HybE is a [NiFe]-hydrogenase assembly chaperone, and the target here was a Rhodocyclales sequence that may represent one domain of it. Its site combined helix, strand and loop residues into a largely hydrophobic surface with some polar and charged groups.

Target sequence: MGTPATVFADDPSAPVQAAFARIGRERMREVPLCHAGLSVETVGFTHWDGLWVGVLITPWAMNLMVLPGGSAAFAPVRVGHTVEWAFPSGAYAFMGHQEDGLGEYHYCPLFSPMEAFEDQAAARAVAEEVMQSLFAAPVAPATAPGGMDRRAFFRRALGRGAPA

Starting minibinder, 84 residues: SERDKIRDILRKMLRYARDQDLPEQEERLSKLLDVIKDDDFDRDEAEEIIDELYEIVAAVDDEDKDFPKFHFKDTLLNIRDRLR

Co-folded model of the target and the binder:
Amino acid sequence: MGTPATVFADDPSAPVQAAFARIGRERMREVPLCHAGLSVETVGFTHWDGLWVGVLITPWAMNLMVLPGGSAAFAPVRVGHTVEWAFPSGAYAFMGHQEDGLGEYHYCPLFSPMEAFEDQAAARAVAEEVMQSLFAAPVAPATAPGGMDRRAFFRRALGRGAPA
Amino acid sequence: SERDKIRDILRKMLRYARDQDLPEQEERLSKLLDVIKDDDFDRDEAEEIIDELYEIVAAVDDEDKDFPKFHFKDTLLNIRDRLR
């Protein structure tokens, strides 16, 4: 058996931040695309339908994150494949990744690189808007198949006040 | 301009490829920068180079945790969308 799924009974923000701060120190120091004014921050982790969903800000990317919170449907996703998770605003495609010290998580890239953000407060404001949009009632009924592409998600999440 | 912002991102990726001795990535990044240097660039050629870069990055061994594979893959897809 590979790394067992770590199921989080409580808000996973601390272990997520620890894992990605370590990645920043150990693997991303020499990557010139990292935004010098940003640091690792988790935003708005919320328990939803047996999952934990939140936004992760890093110097190199902003991702929507899904971690297991008890749902029997949460399972590893193979490289090159996606899983669909449904929220009040719609269903979105996520990729999977296994990280030592954290276990399996799913993610939907929102920004890469982080050049659009002036500072941490600007990134946090967008991450908060993403979480608000994720749980807002849909503007139009979802006739799209499961798994909106990342461009569609960005347009929905950011169209309400995202930075220019 | 949007193209100027994309070129700045690509120059940073090129610098990284040079620093890490990644000649296949360096070659394609240099070519891509040359292709998109003018406003009236060949969009099909640019997209083809980006797709080649994506496949090169995707082929990096997953056990090489020092290489920022996922970050570079996502950045390349972002650039492709912005150049269309």

Binder helix 1 lay against target Val31, Pro32, Leu33 and Pro113, while helix 4 reached target residues including Met28, Trp60, His97, Ser112 and Glu115. Every structure and shift in binding described here was computed, not measured.

## Candidate 1: Asp81 to Glu

The Asp81 to Glu variant of the binder was predicted to keep its affinity. On helix 4, aspartate had only grazed target Arg151. The longer glutamate formed a salt bridge with target Arg155 but also approached the like-charged Asp149, so attraction and repulsion may have cancelled. The starting design remained the running best.

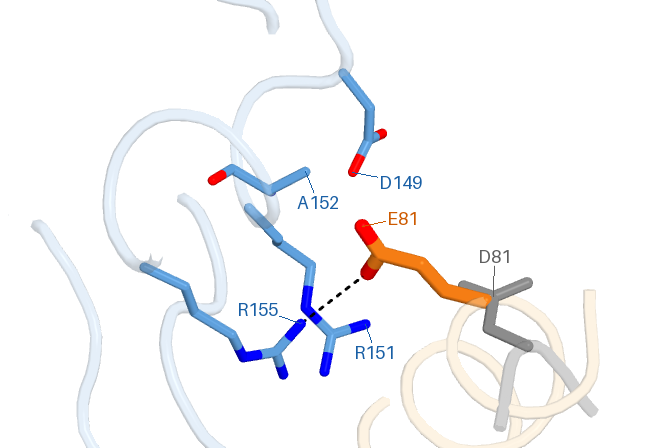
Binder Asp81 to Glu, with the old side chain gray, the new one orange, and target Asp149, Arg151 and Arg155 blue. Each close-up shows one of several predicted models, with close polar atoms joined by dashes; the description keeps to bonds found in a majority of the models.

## Candidate 2: Asn78 to Gln, Arg82 to Glu

Asn78 to Gln with Arg82 to Glu was compared with the running best, and its predicted binding was far worse. Within helix 4, Asn78 had brushed target Ser112 and Arg82 had paired with target Glu115. The variant could not be placed reliably, but turning a salt bridge into two facing acids was a plausible cause. Neither change was kept.

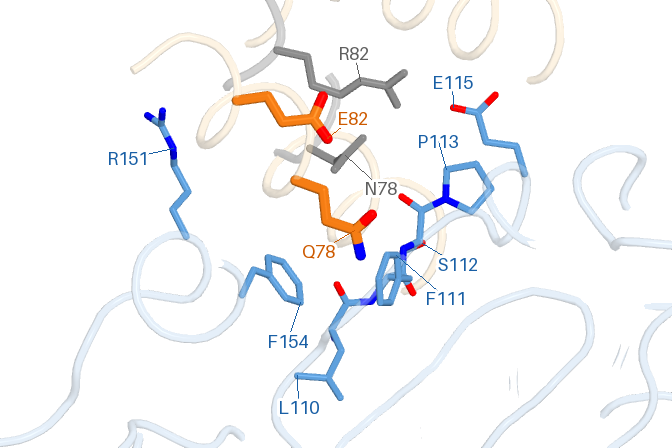
Asn78 to Gln and Arg82 to Glu, overlaid on the earlier pose near target Ser112, Glu115 and Arg151.

## Candidate 3: Thr75 to Ser

The binding prediction for Thr75 to Ser was a large loss. This helix 4 threonine had hydrogen-bonded to target Ser112, and no dependable pose emerged without it. Since serine retains the hydroxyl, the missing methyl group may have mattered. Threonine stayed.

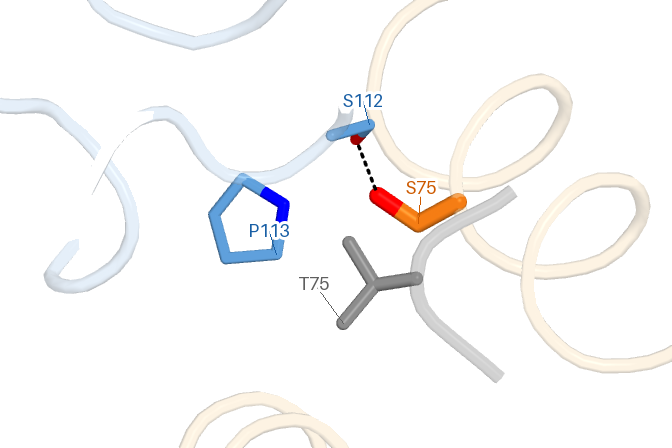
Thr75 to Ser beside target Ser112 and Pro113.

## Candidate 4: Phe67 to Tyr, Thr75 to Val

In silico, Phe67 to Tyr with Thr75 to Val raised affinity greatly. On helix 4, Phe67 had made no lasting target contact, whereas tyrosine nestled among target Ile23, Arg27, Met28, Trp60 and His97 and hydrogen-bonded to Trp60. Valine, branched like threonine, exchanged the hydrogen bond for packing against target Ser112 and Pro113. Binder Met13 left target Leu33. Either change could have driven the gain, and both entered the running best.

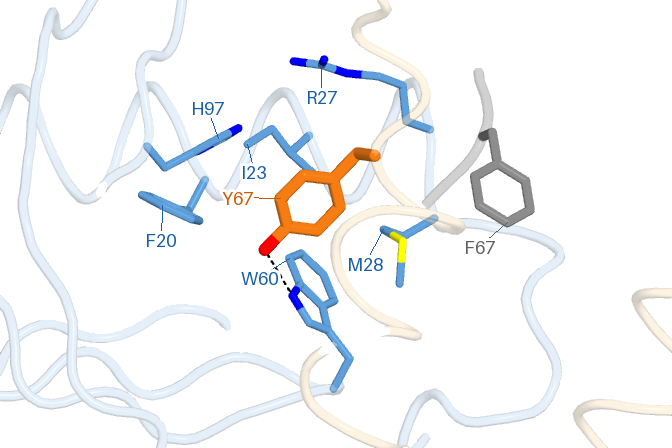
Phe67 to Tyr near target Ile23, Met28 and Trp60, with the old binder overlaid on the new pose.

## Candidate 5: Ile9 to Met, Phe70 to Asn, Asp74 to Ser

With Ile9 to Met, Phe70 to Asn and Asp74 to Ser, engagement was expected to be severely impaired. Methionine preserved the helix 1 contacts with target Leu33 and Pro113. On helix 4, however, Asn70 only skimmed target His97 and Tyr107, where phenylalanine had packed, and Ser74 lost the hydrogen bond to target Tyr107 and the packing there and at Pro109. The binder shifted, drawing its Tyr67 off target Ile23 and Arg27. Poorer coverage of the target strands may have been responsible, and the set was dropped.

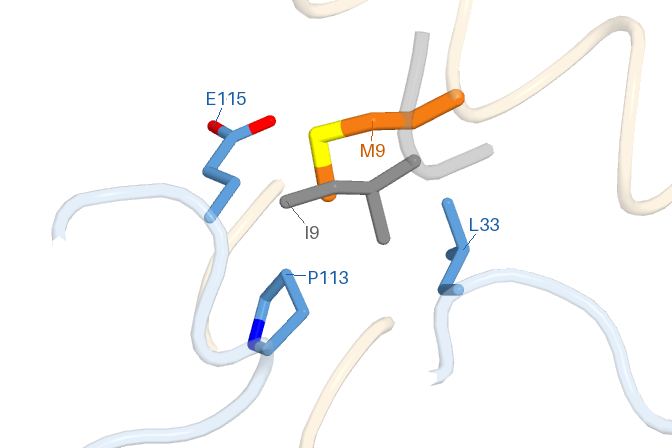
Ile9 to Met with target Leu33, Pro113 and Glu115.

## Candidate 6: Asp74 to Met

The Asp74 to Met variant lost much of its predicted affinity. Methionine still lay against target Tyr107 and Pro109 and added Met95, but gave up the hydrogen bond to Tyr107. In this design, that bond was apparently worth more than the extra packing, and aspartate was retained.

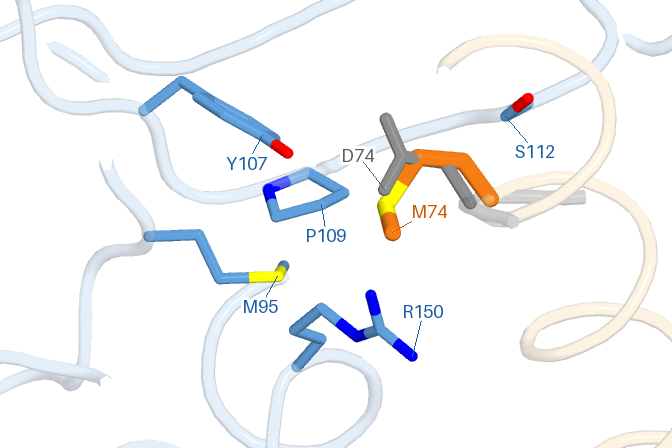
Asp74 to Met among target Met95, Tyr107 and Pro109.

## Candidate 7: His71 to Phe

Set against the running best, His71 to Phe was judged better in computed binding. Histidine on helix 4 had touched target Met28 and Trp60. Phenylalanine kept both and added Val31, Leu33, Ser112 and Pro113, suggesting that a nonpolar ring better suited this greasy pocket. Binder Asp81 also met target Arg151. The change was carried forward.

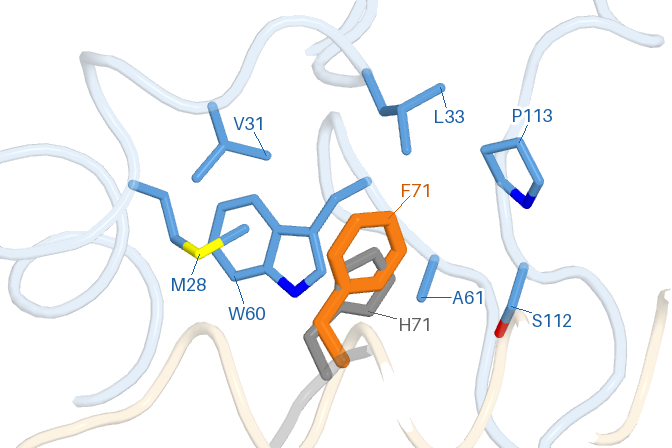
His71 to Phe among target Met28, Leu33, Trp60 and Pro113.

## Candidate 8: Lys12 to Ile, Phe72 to Leu

For Lys12 to Ile with Phe72 to Leu, the prediction was a large loss of binding. Lys12 on helix 1 had rested on target Pro32 and Leu33, and Phe72 on helix 4 on target Val31 and Leu33. Neither replacement held a contact, perhaps for lack of reach. The pose moved, costing binder Asp64 a backbone hydrogen bond to target Arg27 and binder Tyr67 part of its packing. Both changes were discarded.

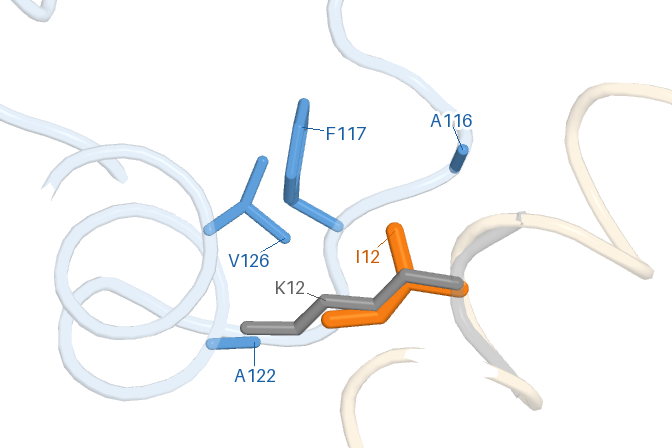
Lys12 to Ile, with the old binder overlaid on the new pose and target Ala116, Phe117, Ala122 and Val126 drawn.

## Candidate 9: Pro68 to Val

In the calculations, Pro68 to Val raised affinity. Proline had contacted target Met28 and Val31, while valine reached only Val31. Binder Asp74 gained a hydrogen bond to target Ser112, but binder Phe71, Phe72 and Asp81 each shed packing. The contacts did not clearly explain the gain, though removing proline's backbone constraint may have helped helix 4 settle. Valine joined the running best.

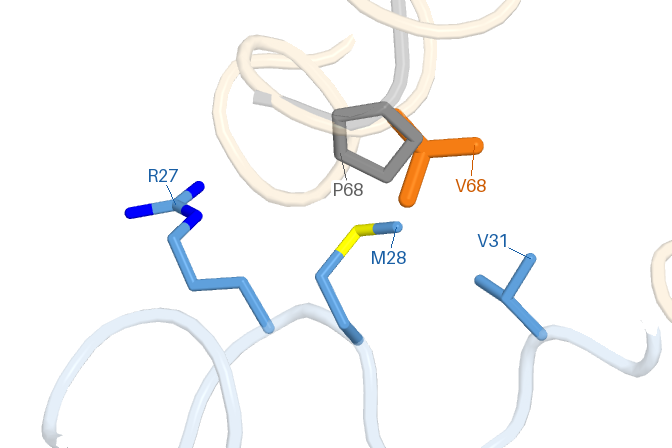
Pro68 to Val beside target Arg27, Met28 and Val31.

## Candidate 10: Asp74 to Met

When the updated binder took on Asp74 to Met, its engagement was predicted to be roughly preserved. Aspartate now touched target Pro109, hydrogen-bonded to Ser112 and formed a salt bridge with Arg151, whereas methionine packed against target Tyr107 and Pro109. Unlike in candidate 6, there was no Tyr107 hydrogen bond to lose, which may explain the different result. The running best was unchanged.

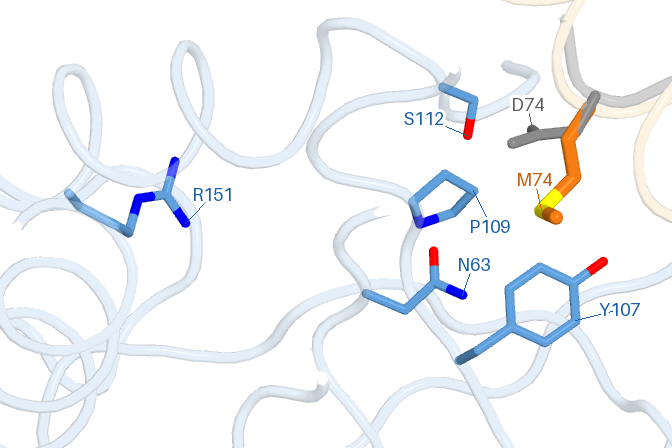
Asp74 to Met with target Tyr107, Pro109, Ser112 and Arg151.

## Candidate 11: Lys73 to Tyr

The Lys73 to Tyr variant lost modelled affinity and was set aside. Lysine on helix 4 had just reached target Val79, and tyrosine found no stable partner. The cost may have been indirect: despite some new packing elsewhere, binder Tyr67, Phe70 and Asp74 lost interactions with target His97, Tyr107 and Ser112, respectively.

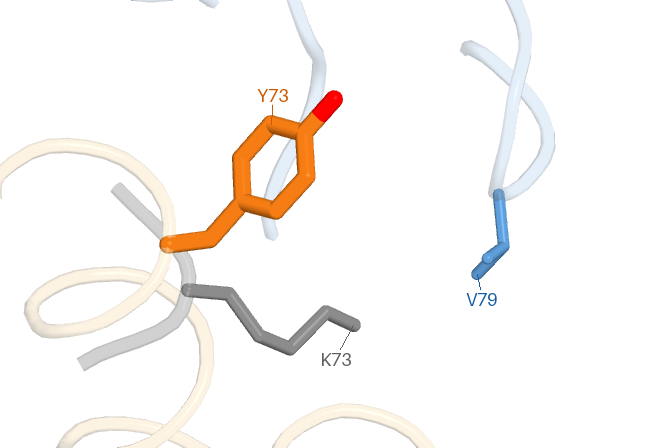
Lys73 to Tyr near target Val79.

## Candidate 12: Ile9 to Leu, Arg15 to Tyr

Ile9 to Leu with Arg15 to Tyr was weighed against the running best, and predicted binding came out far worse. On helix 1, Ile9 had sat against target Leu33 and Pro113, and Arg15 against target Pro32. The variant's placement was too uncertain to show new contacts, and neither change could be singled out. Both were dropped.

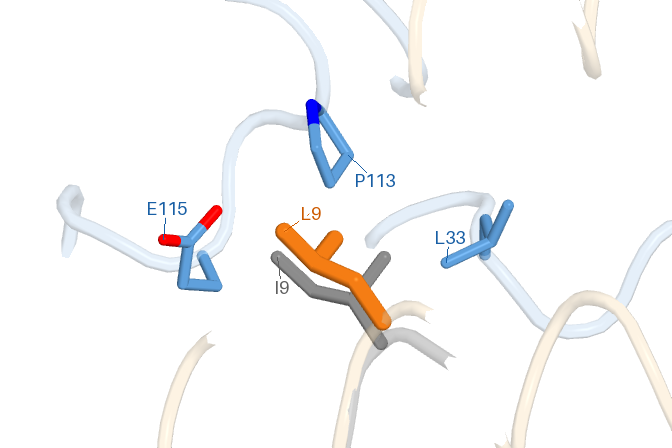
Ile9 to Leu, overlaid on the earlier pose beside target Leu33, Pro113 and Glu115.

## Candidate 13: Ile9 to Tyr

The computed verdict on Ile9 to Tyr was a large loss of binding. No trustworthy pose was found, but the bulky ring may not have fitted where isoleucine met target Leu33 and Pro113. Isoleucine stayed.

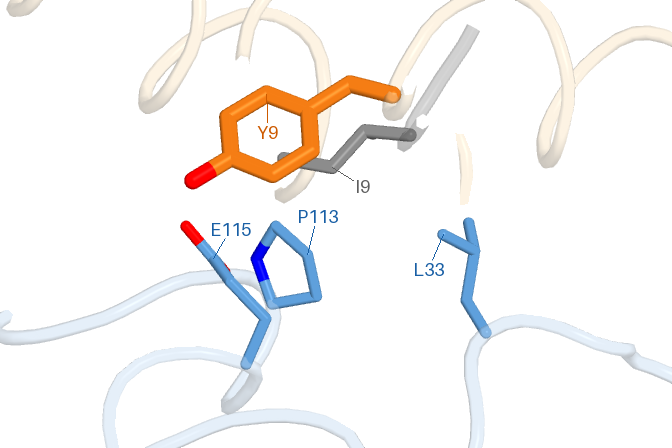
Ile9 to Tyr, overlaid on the earlier pose beside target Leu33, Pro113 and Glu115.

## Candidate 14: Lys5 to Arg, Phe70 to Met, Leu77 to Asn

In silico, Lys5 to Arg, Phe70 to Met and Leu77 to Asn together raised affinity. On helix 1, arginine grazed target Glu115, where lysine had had no regular partner. On helix 4, flexible methionine maintained the packing against target His97 and Tyr107, while asparagine gave up leucine's faint contact with target Arg151. Binder Tyr67 traded target His97 for Phe20, binder Phe71 regained target Pro113, and binder Asp74 lost its bond to target Ser112. These contacts pointed to no single cause, and all three changes were kept.

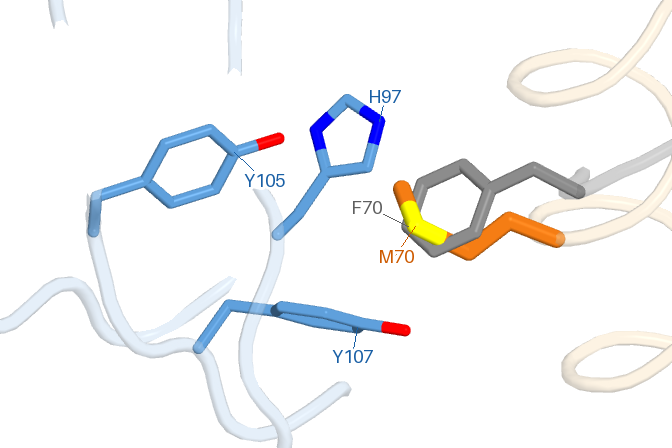
Phe70 to Met beside target His97, Tyr105 and Tyr107.

## Candidate 15: Asp64 to Tyr

With Asp64 to Tyr, engagement was expected to be impaired. Either residue in this binder loop only brushed target Arg27. Binder Phe71 and Phe72 gained packing, but binder Ile9 left target Pro113 and binder Arg82 lost its salt bridge to target Glu115. These distant losses may have dominated, and the change was not adopted.

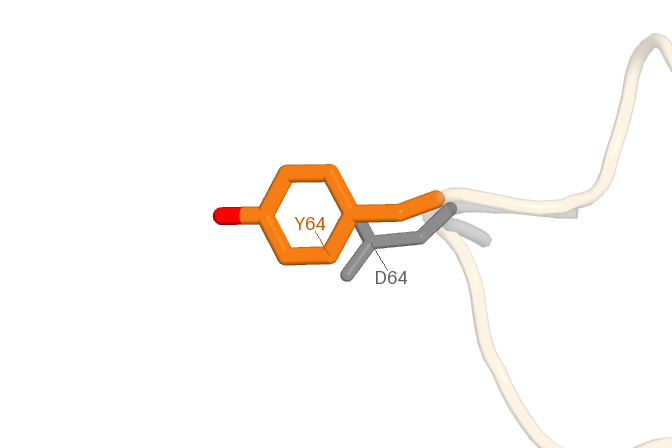
Asp64 to Tyr, with no target residue close enough to draw.

## What the predictions favored

The best design overall was candidate 14, predicted to bind far better than the start. It carried Lys5 to Arg, Phe67 to Tyr, Pro68 to Val, Phe70 to Met, His71 to Phe, Thr75 to Val and Leu77 to Asn.

Final sequence: SERDRIRDILRKMLRYARDQDLPEQEERLSKLLDVIKDDDFDRDEAEEIIDELYEIVAAVDDEDKDYVKMFFKDVLNNIRDRLR

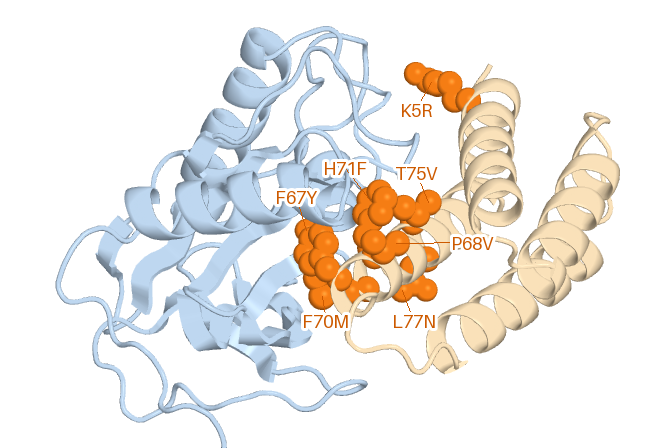
The final complex, with the target pale blue, the binder pale orange and side chains differing from the start as orange spheres.

The predictions favored a largely hydrophobic face on binder helix 4. Tyr67 packed among target Phe20, Ile23 and Met28 while hydrogen-bonding to Trp60, and Phe71 filled the pocket around target Leu33, Trp60 and Pro113. Around these rings, binder Val68 covered target Val31, Met70 covered target His97 and Tyr107, and Val75 covered target Ser112 and Pro113. Of these five, only Phe71 and Val68 were tested alone. Binder Arg82 supplied a positive charge opposite target Glu115, while helix 1 held the target loop around Pro32 and Leu33 through Ile9, Lys12, Arg15 and Tyr16.

The predictions disfavored tyrosine at binder positions 9, 64 and 73 and serine at 75. They also went against combinations that reversed the charge at 82, shortened 12 and 72, or put small polar residues at 70 and 74. Methionine at 74 was costly in one design and neutral in another, so its effect depended on the surrounding interface.